The target is the copper chaperone CopZ from Dyadobacter.

Target sequence: MQTQFQENKHVLVFKTNLHHRDMKKIEPVLNAETKIIRWNVDLTDIDNVLRIESNVPHTDHVIQILNSEGFICEELID

Starting nanobody, numbered sequentially along the chain: QVQLQESGGGLVQAGGSLRLSCAASGSTSGITVMGWYRQAPGKEREFVAGINSGGGTSYADSVKGRFTISRDNDTVYLQMNSLKPEDTAVYYCAAKEYIGPGSGDPIIYWGQGTQVTVSS

Here is the predicted structure of the unmutated complex.
């Protein structure tokens, strides 16, 4: 079966206002996103960091997804 | 638990069209996204197109307007129009499955690949 391909993937990192209670809302939306390979949220971080492994380098689609669900989402620089 | 079977590749002249198919079988109820990637000799594999179970689609910039992804149950199609020599690659079908609640880390299944060759 499939083993090891070279993949062109991009790591995108965002500051959000997500809380534990929001996971049921955001999980199905992120899991259905065609450009996202995988994701996780660190709710123990002060910035509630969303980490995305993406098929594309652009951040706008992730920001739009979260904004459309009513959340703040900003690319985390530093 | 999921098997992907690709078909429809071949040799075609520039400006021509091909339609790829990818049939998913096995335990497919957890698949949220299916799509196509391609790899040209000496290059990294790149995303081509994806479709989710709700019909939402996305495309790589290099194929927008020429390729259309569509879905019928567990079979995904890639209609490739206005083909160019730079579209020559092995095309791989992929499917994503998320196991259990709270998981953002899917199992990704891959097909064996189907060769598309576009002659000038």
């Amino acid at each position: 079966m499939q083993t090891q391909f070279q993949e062109n993937k991009h790591v995108l990192v965002f500051k959000t206002n997500l809380h534990h209670r929001d996971m049921k809302k955001i999980e199905p939306v992120l899991n259905a996103e065609t450009k996202i390979i995988r994701w996780n949220v660190d709710l123990t971080d002060i910035d509630n960091v969303l980490r995305i492994e993406s098929n594309v380098p652009h951040t706008d689609h992730v920001i739009q997804i979260l904004n459309s669900e009513g959340f703040i989402c900003e690319e985390l620089i530093d | 638990q999921v098997q992907l079977q690709e078909s429809g590749g071949g040799l075609v002249q520039a400006g021509g069209s091909l339609r790829l198919s990818c049939a998913a079988s096995g335990s497919t109820s957890g698949i949220t996204v299916m799509g196509w990637y391609r790899q040209a000799p000496g290059k990294e594999r790149e995303f081509v197109a994806g479709i989710n179970s709700g019909g939402g689609t996305s495309y790589a910039d290099s194929v927008k307007g020429r390729f259309t992804i569509s879905r019928d149950n567990d079979t995904v199609y890639l209609q490739m129009n206005s083909l160019k020599p730079e579209d020559t690659a092995v095309y791989y079908c992929a499917a994503k499955e998320y196991i259990g609640p709270g998981s953002g880390d899917p199992i990704i299944y891959w097909g064996q690949g189907t060769q598309v060759t576009v002659s000038s």

All structures and binding effects here are computed predictions, not measurements.

Problem 1. What do the swaps G56D in the nanobody's CDR2 and Y98S in CDR3 do to the starting design?

Solution. Predicted affinity is about unchanged, so the start remains the running best. Asp56, like the glycine, only grazes target Thr34. Ser98 replaces tyrosine's packing against target Asn31 with a hydrogen bond. Binder Lys96 gains a bond to that residue's backbone, while binder Trp110 loses its packing on target Gln2 and Phe5. The gains and losses may cancel.

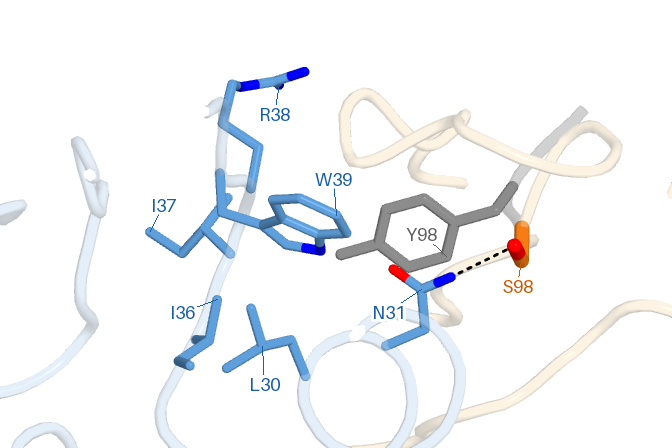
Y98S near target Asn31 and Ile37, with the old side chain gray, the new one orange and target residues blue. Dashes in these pictures mark polar contacts in a single prediction; only those that persist from model to model count as bonds in the text.

Problem 2. How does T32N in CDR1 fare with P106S in CDR3?

Solution. The pair is predicted to bind worse and is dropped. Binder Thr32 hydrogen-bonds to the backbone of target Asn31, and Pro106 rests against target Ile37 and Arg38. Serine offers less nonpolar surface than proline, but the variant has no reliable pose, so the cause is uncertain.

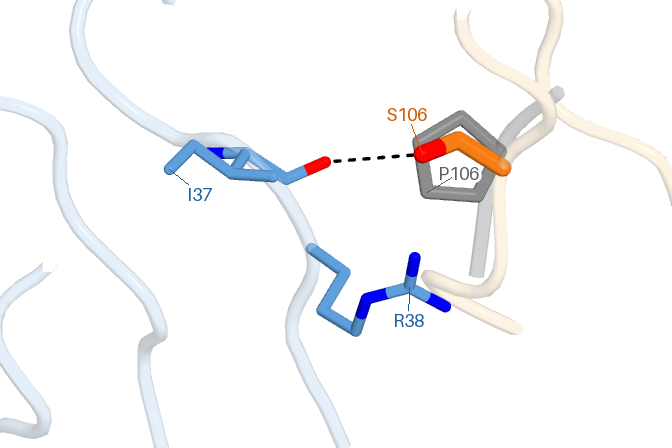
P106S beside target Ile37 and Arg38.

Problem 3. What follows from G104R and I108L, both in CDR3?

Solution. Predicted affinity falls, and neither swap is kept. Arg104 packs against target Met23 and Trp39 and forms a salt bridge with Glu27, while Leu108 packs on target Ile37. However, Gly104's backbone hydrogen bond to target Trp39 disappears, as does binder Arg45's to target Gln6. Those bonds may be worth more than the new contacts.

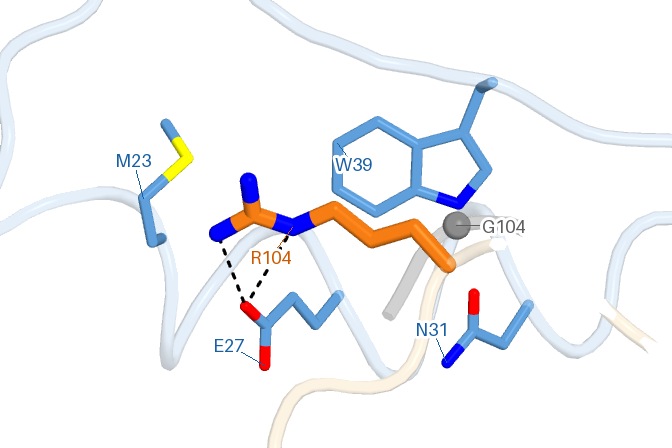
G104R among target Met23, Glu27 and Trp39.

Problem 4. What happens with the adjacent CDR3 swaps D105K and P106L?

Solution. This is expected to be a weaker binder and is set aside. Binder Asp105 forms a salt bridge with target Arg38, which Pro106 also touches. Lysine would probably repel that arginine, though no dependable pose emerges and the leucine may share the blame.

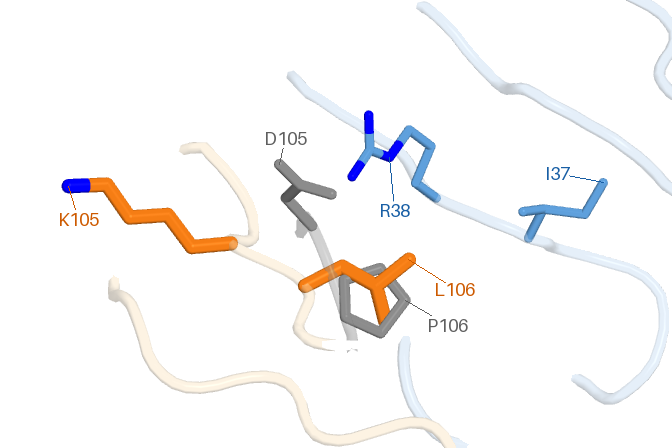
D105K and P106L near target Ile37 and Arg38.

Problem 5. What is the effect of G50T in CDR2?

Solution. Predicted affinity rises, and this becomes the running best. Gly50 hardly reaches target Thr34, whereas threonine hydrogen-bonds to its backbone. Binder Ser58 shifts its packing from target Lys35 to Thr34, which binder Val33 stops packing against. A small hydroxyl-bearing side chain seems well sized to reach this target loop.

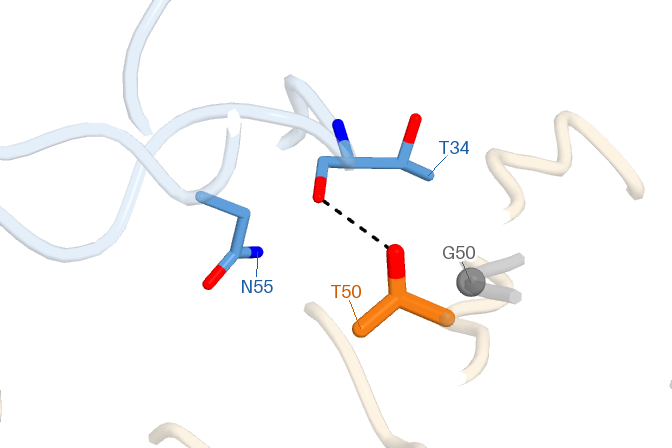
G50T with target Thr34 and Asn55.

Problem 6. With Thr50 in place, how do G102E and Y109R in CDR3 perform?

Solution. The computed effect is about neutral, and the running best stands. Glu102 loses glycine's backbone hydrogen bond to target Glu27, perhaps because the two acids repel. Binder position 109 makes no lasting contact either way. New contacts from binder Val33 and Lys96 may compensate.

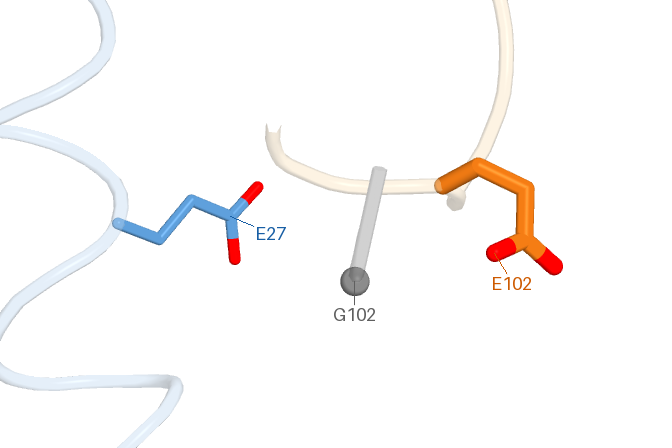
G102E near target Glu27.

Problem 7. What does Y98N in CDR3 do to the running best?

Solution. It is computed to be unfavorable and is not kept. Asn98 still packs against target Asn31 and adds a hydrogen bond to it, while binder Thr50 and Lys96 also gain contacts. These contacts do not explain the decline.

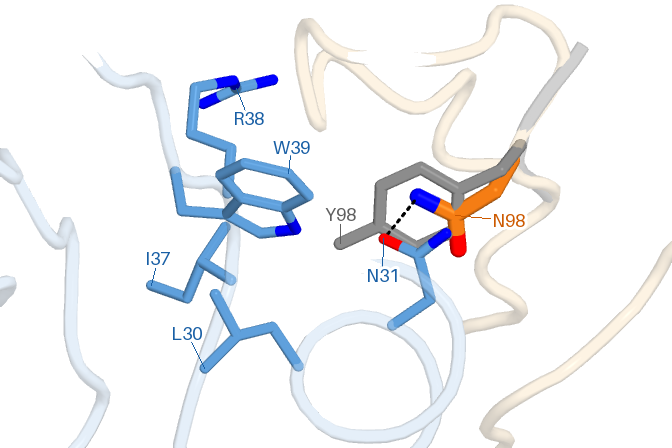
Y98N near target Leu30 and Asn31.

Problem 8. How does N52Y in CDR2 turn out?

Solution. The variant is predicted to bind far worse and is discarded. Binder Asn52 hydrogen-bonds to the backbone of target Ala32 and packs on Thr34. With tyrosine there is no convincing pose, suggesting that a bulky ring cannot replace the short amide against this loop.

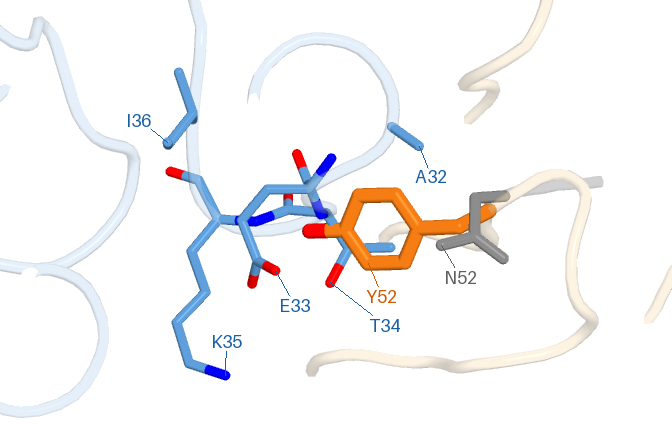
N52Y overlaid on the earlier design's pose, beside target Ala32, Glu33 and Thr34.

Problem 9. What comes of G104L in CDR3?

Solution. Predicted affinity falls, so glycine stays. Leu104 packs against target Glu27 and Trp39, and binder Tyr98 gains a hydrogen bond to target Asn31, but the backbone bond to Trp39 is lost. Charged and nonpolar replacements have both lost it, which suggests that it depends on glycine's small size or flexibility.

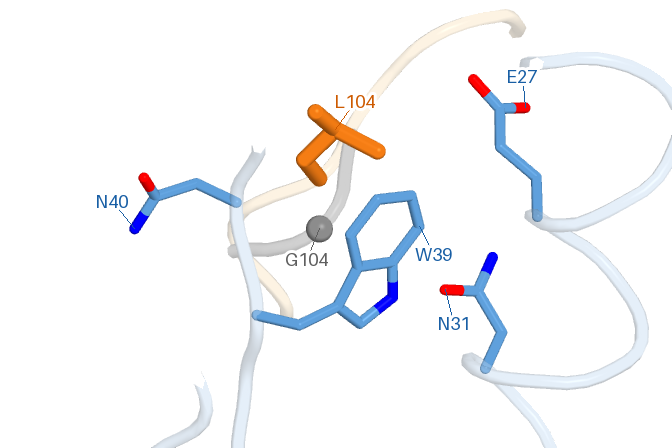
G104L beside target Glu27 and Trp39.

Problem 10. What does the CDR1 swap T32N do alone?

Solution. It is expected to give a weaker binder and is not adopted. Asparagine makes the same hydrogen bond to the backbone of target Asn31 as threonine, so the contacts leave the loss unexplained.

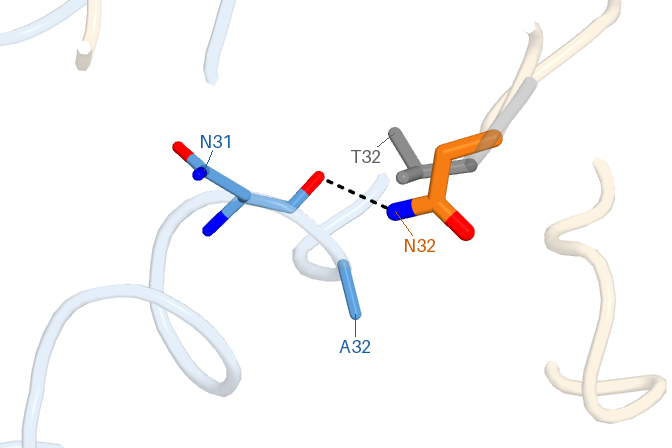
T32N next to target Asn31 and Ala32.

Problem 11. How do T32H in CDR1 and Y98M in CDR3 fare together?

Solution. Predicted affinity falls sharply, and both are dropped. Binder Thr32 and Tyr98 both contact target Asn31, one by a hydrogen bond and the other by packing. Changing both may unsettle that patch, but the model finds no trustworthy pose, and their effects cannot be separated.

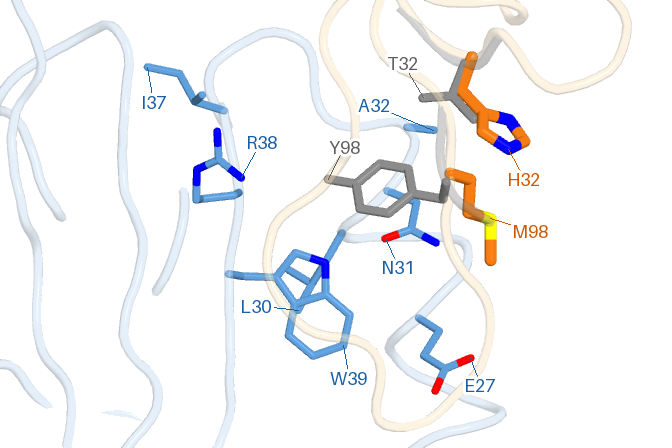
T32H and Y98M overlaid on the earlier design's pose, around target Asn31 and Ala32.

Problem 12. What results from T32N in CDR1 with I108R in CDR3?

Solution. The pair is predicted to bind far better and becomes the running best. Ile108 only skims the target, whereas Arg108 forms a salt bridge with target Glu7 and packs on Ile37, despite lying near the like-charged Arg38. Binder Asn32 now only brushes target Asn31 and Ala32, and binder Val33 loses its packing on Ala32. Since T32N alone was unfavorable in step 10, the gain points to arginine, whose long chain offers both packing and a charged tip.

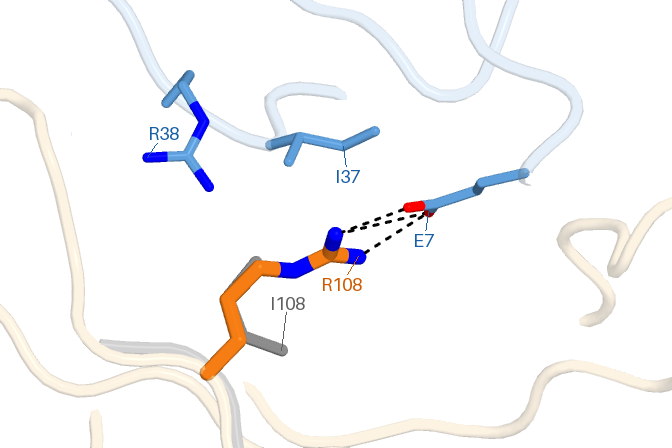
I108R among target Glu7, Ile37 and Arg38.

Problem 13. Starting from that design, what do V33S in CDR1 and R108I in CDR3 do?

Solution. They are computed to be strongly unfavorable and are rejected. No pose can be trusted. Binder Val33 has only light contacts, whereas isoleucine cannot keep Arg108's salt bridge to target Glu7. That loss is the likelier cause, although serine may contribute.

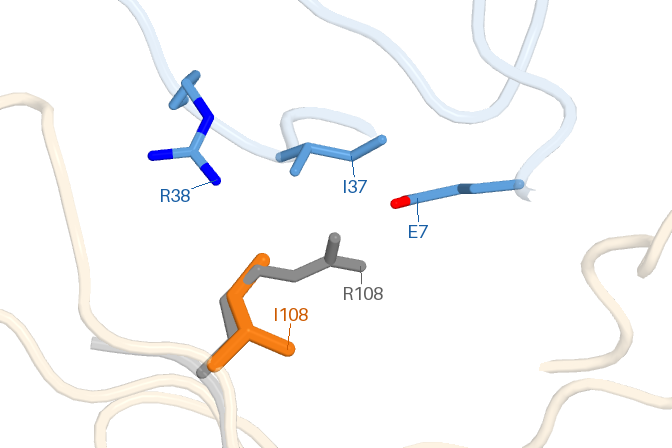
R108I near target Glu7, Ile37 and Arg38.

Problem 14. What is the outcome of K96N with S103G, both in CDR3?

Solution. A much weaker binder is expected, and the running best is unchanged. Binder Lys96 hydrogen-bonds to the backbones of target Ile36 and Ile37, while Ser103 makes only glancing contact. Asparagine may be too short to reach, and glycine may loosen the loop, but without a reliable pose neither idea is established.

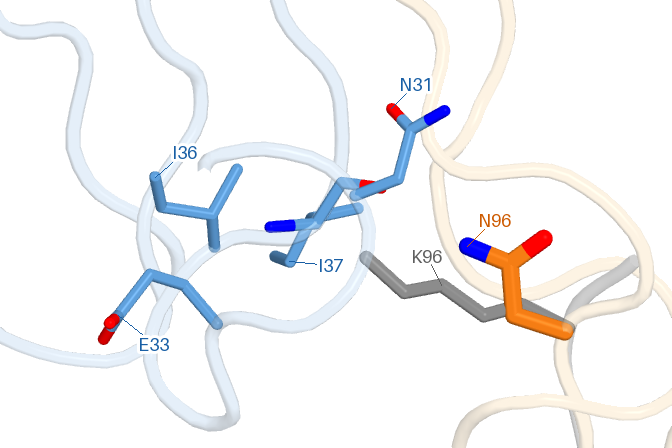
K96N overlaid on the earlier design's pose, near target Ile36 and Ile37.

Problem 15. How does P106V in CDR3 perform?

Solution. Predicted affinity falls steeply, so the swap is not kept. Valine packs on target Arg38 as proline does, but neighboring binder Asp105 loses its salt bridge to that arginine. In this sequence, replacing the rigid proline may let the aspartate drift.

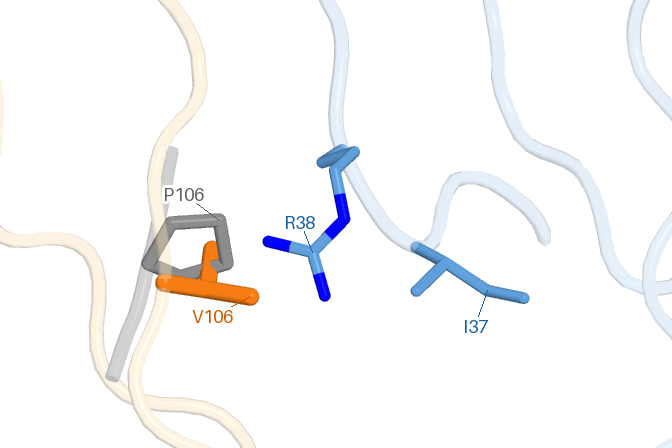
P106V beside target Ile37 and Arg38.

Problem 16. What happens when CDR3 takes G104D and R108S?

Solution. The variant is predicted to bind far worse and is set aside. It has no dependable pose. Both swaps threaten established contacts: Gly104's backbone bond to target Trp39 and Arg108's salt bridge to target Glu7. Either loss could matter.

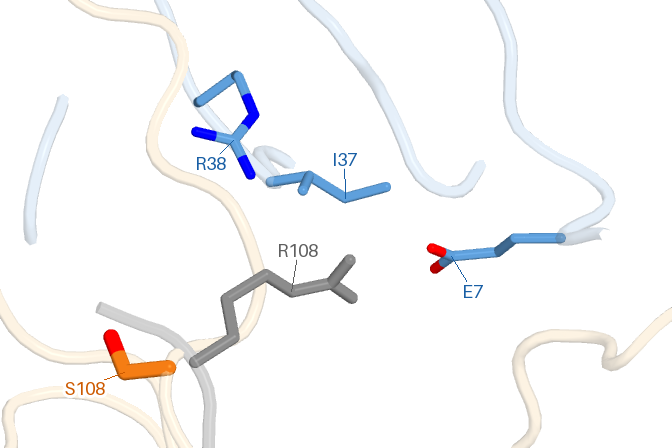
R108S overlaid on the earlier design's pose, near target Glu7, Ile37 and Arg38.

Problem 17. What do N32W in CDR1 and Y98N in CDR3 do together?

Solution. The combination is computed to be highly unfavorable and is dropped. Binder Asn32 lightly touches target Asn31 and Ala32, and Tyr98 packs on Asn31. Tryptophan may crowd this helical patch, but no credible pose emerges, and its effect is not isolated.

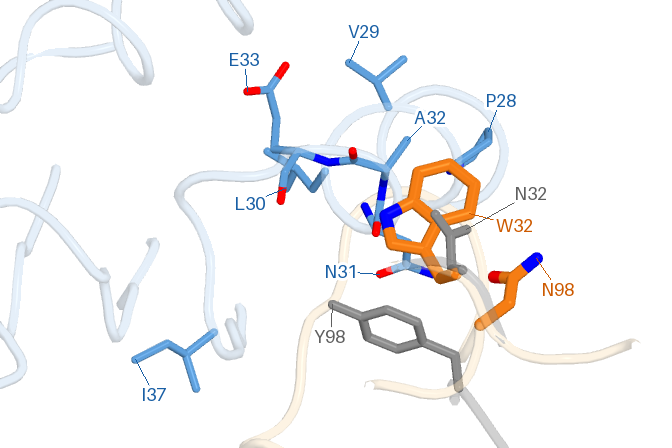
N32W and Y98N overlaid on the earlier design's pose, around target Asn31 and Ala32.

Problem 18. How does Y98N fare with P106V, both in CDR3?

Solution. Predicted affinity rises, making this the running best. Asn98 keeps the packing against target Asn31. Val106 packs on target Arg38 and adds a hydrogen bond to it through its backbone, plausibly using the amide hydrogen that proline lacks. Unlike in step 15, binder Asp105 retains its salt bridge. Binder Arg108 also comes near the like-charged target Lys9. Each swap was unfavorable alone, Y98N on an earlier design, so the benefit appears to depend on the combination.

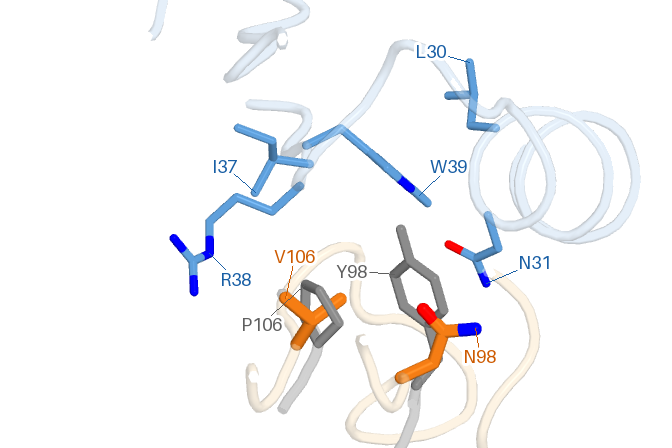
Y98N and P106V with target Asn31, Ile37 and Arg38.

The best design overall carries T32N, G50T, Y98N, P106V and I108R. It is predicted to bind far better than the start, with a confidently modelled interface.

Final sequence: QVQLQESGGGLVQAGGSLRLSCAASGSTSGINVMGWYRQAPGKEREFVATINSGGGTSYADSVKGRFTISRDNDTVYLQMNSLKPEDTAVYYCAAKENIGPGSGDVIRYWGQGTQVTVSS

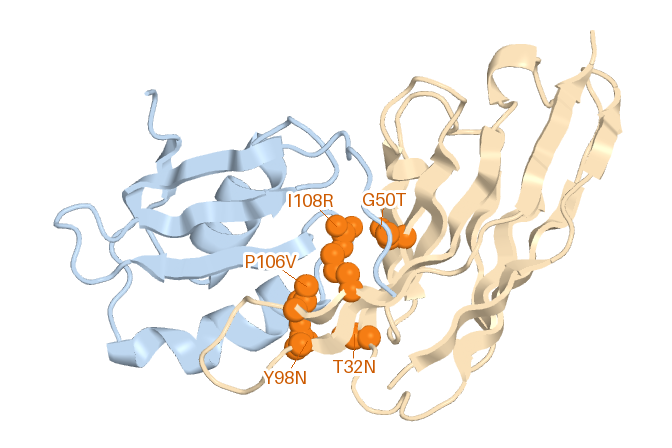
The final complex, with the target pale blue, the binder pale orange and side chains that differ from the start as orange spheres.

The predictions favor a CDR3 that grips the target strand from Ile37 to Trp39. That means binder Lys96 reaching the target backbone, glycine at 104 bonding to target Trp39, an acid at 105 facing target Arg38, and arginine at 108 reaching target Glu7. Binder position 106 suits proline, or valine when paired with Asn98.

Against the target's Ala32 to Lys35 stretch, the models favor compact polar side chains: binder Thr50, Asn52 and Ser58. Framework contacts persist too, with binder Tyr37 and Phe47 on target Asn55 and binder Arg45 and Trp110 on target Phe5, though no step varies them.

The predictions argue against tyrosine at binder position 52 and against replacing Gly104. Less directly, from paired swaps, they disfavor rings at 32, a positive charge at 105, and giving up Lys96 or Arg108. Extra side-chain contacts do not reliably raise predicted affinity, especially when they cost a backbone hydrogen bond.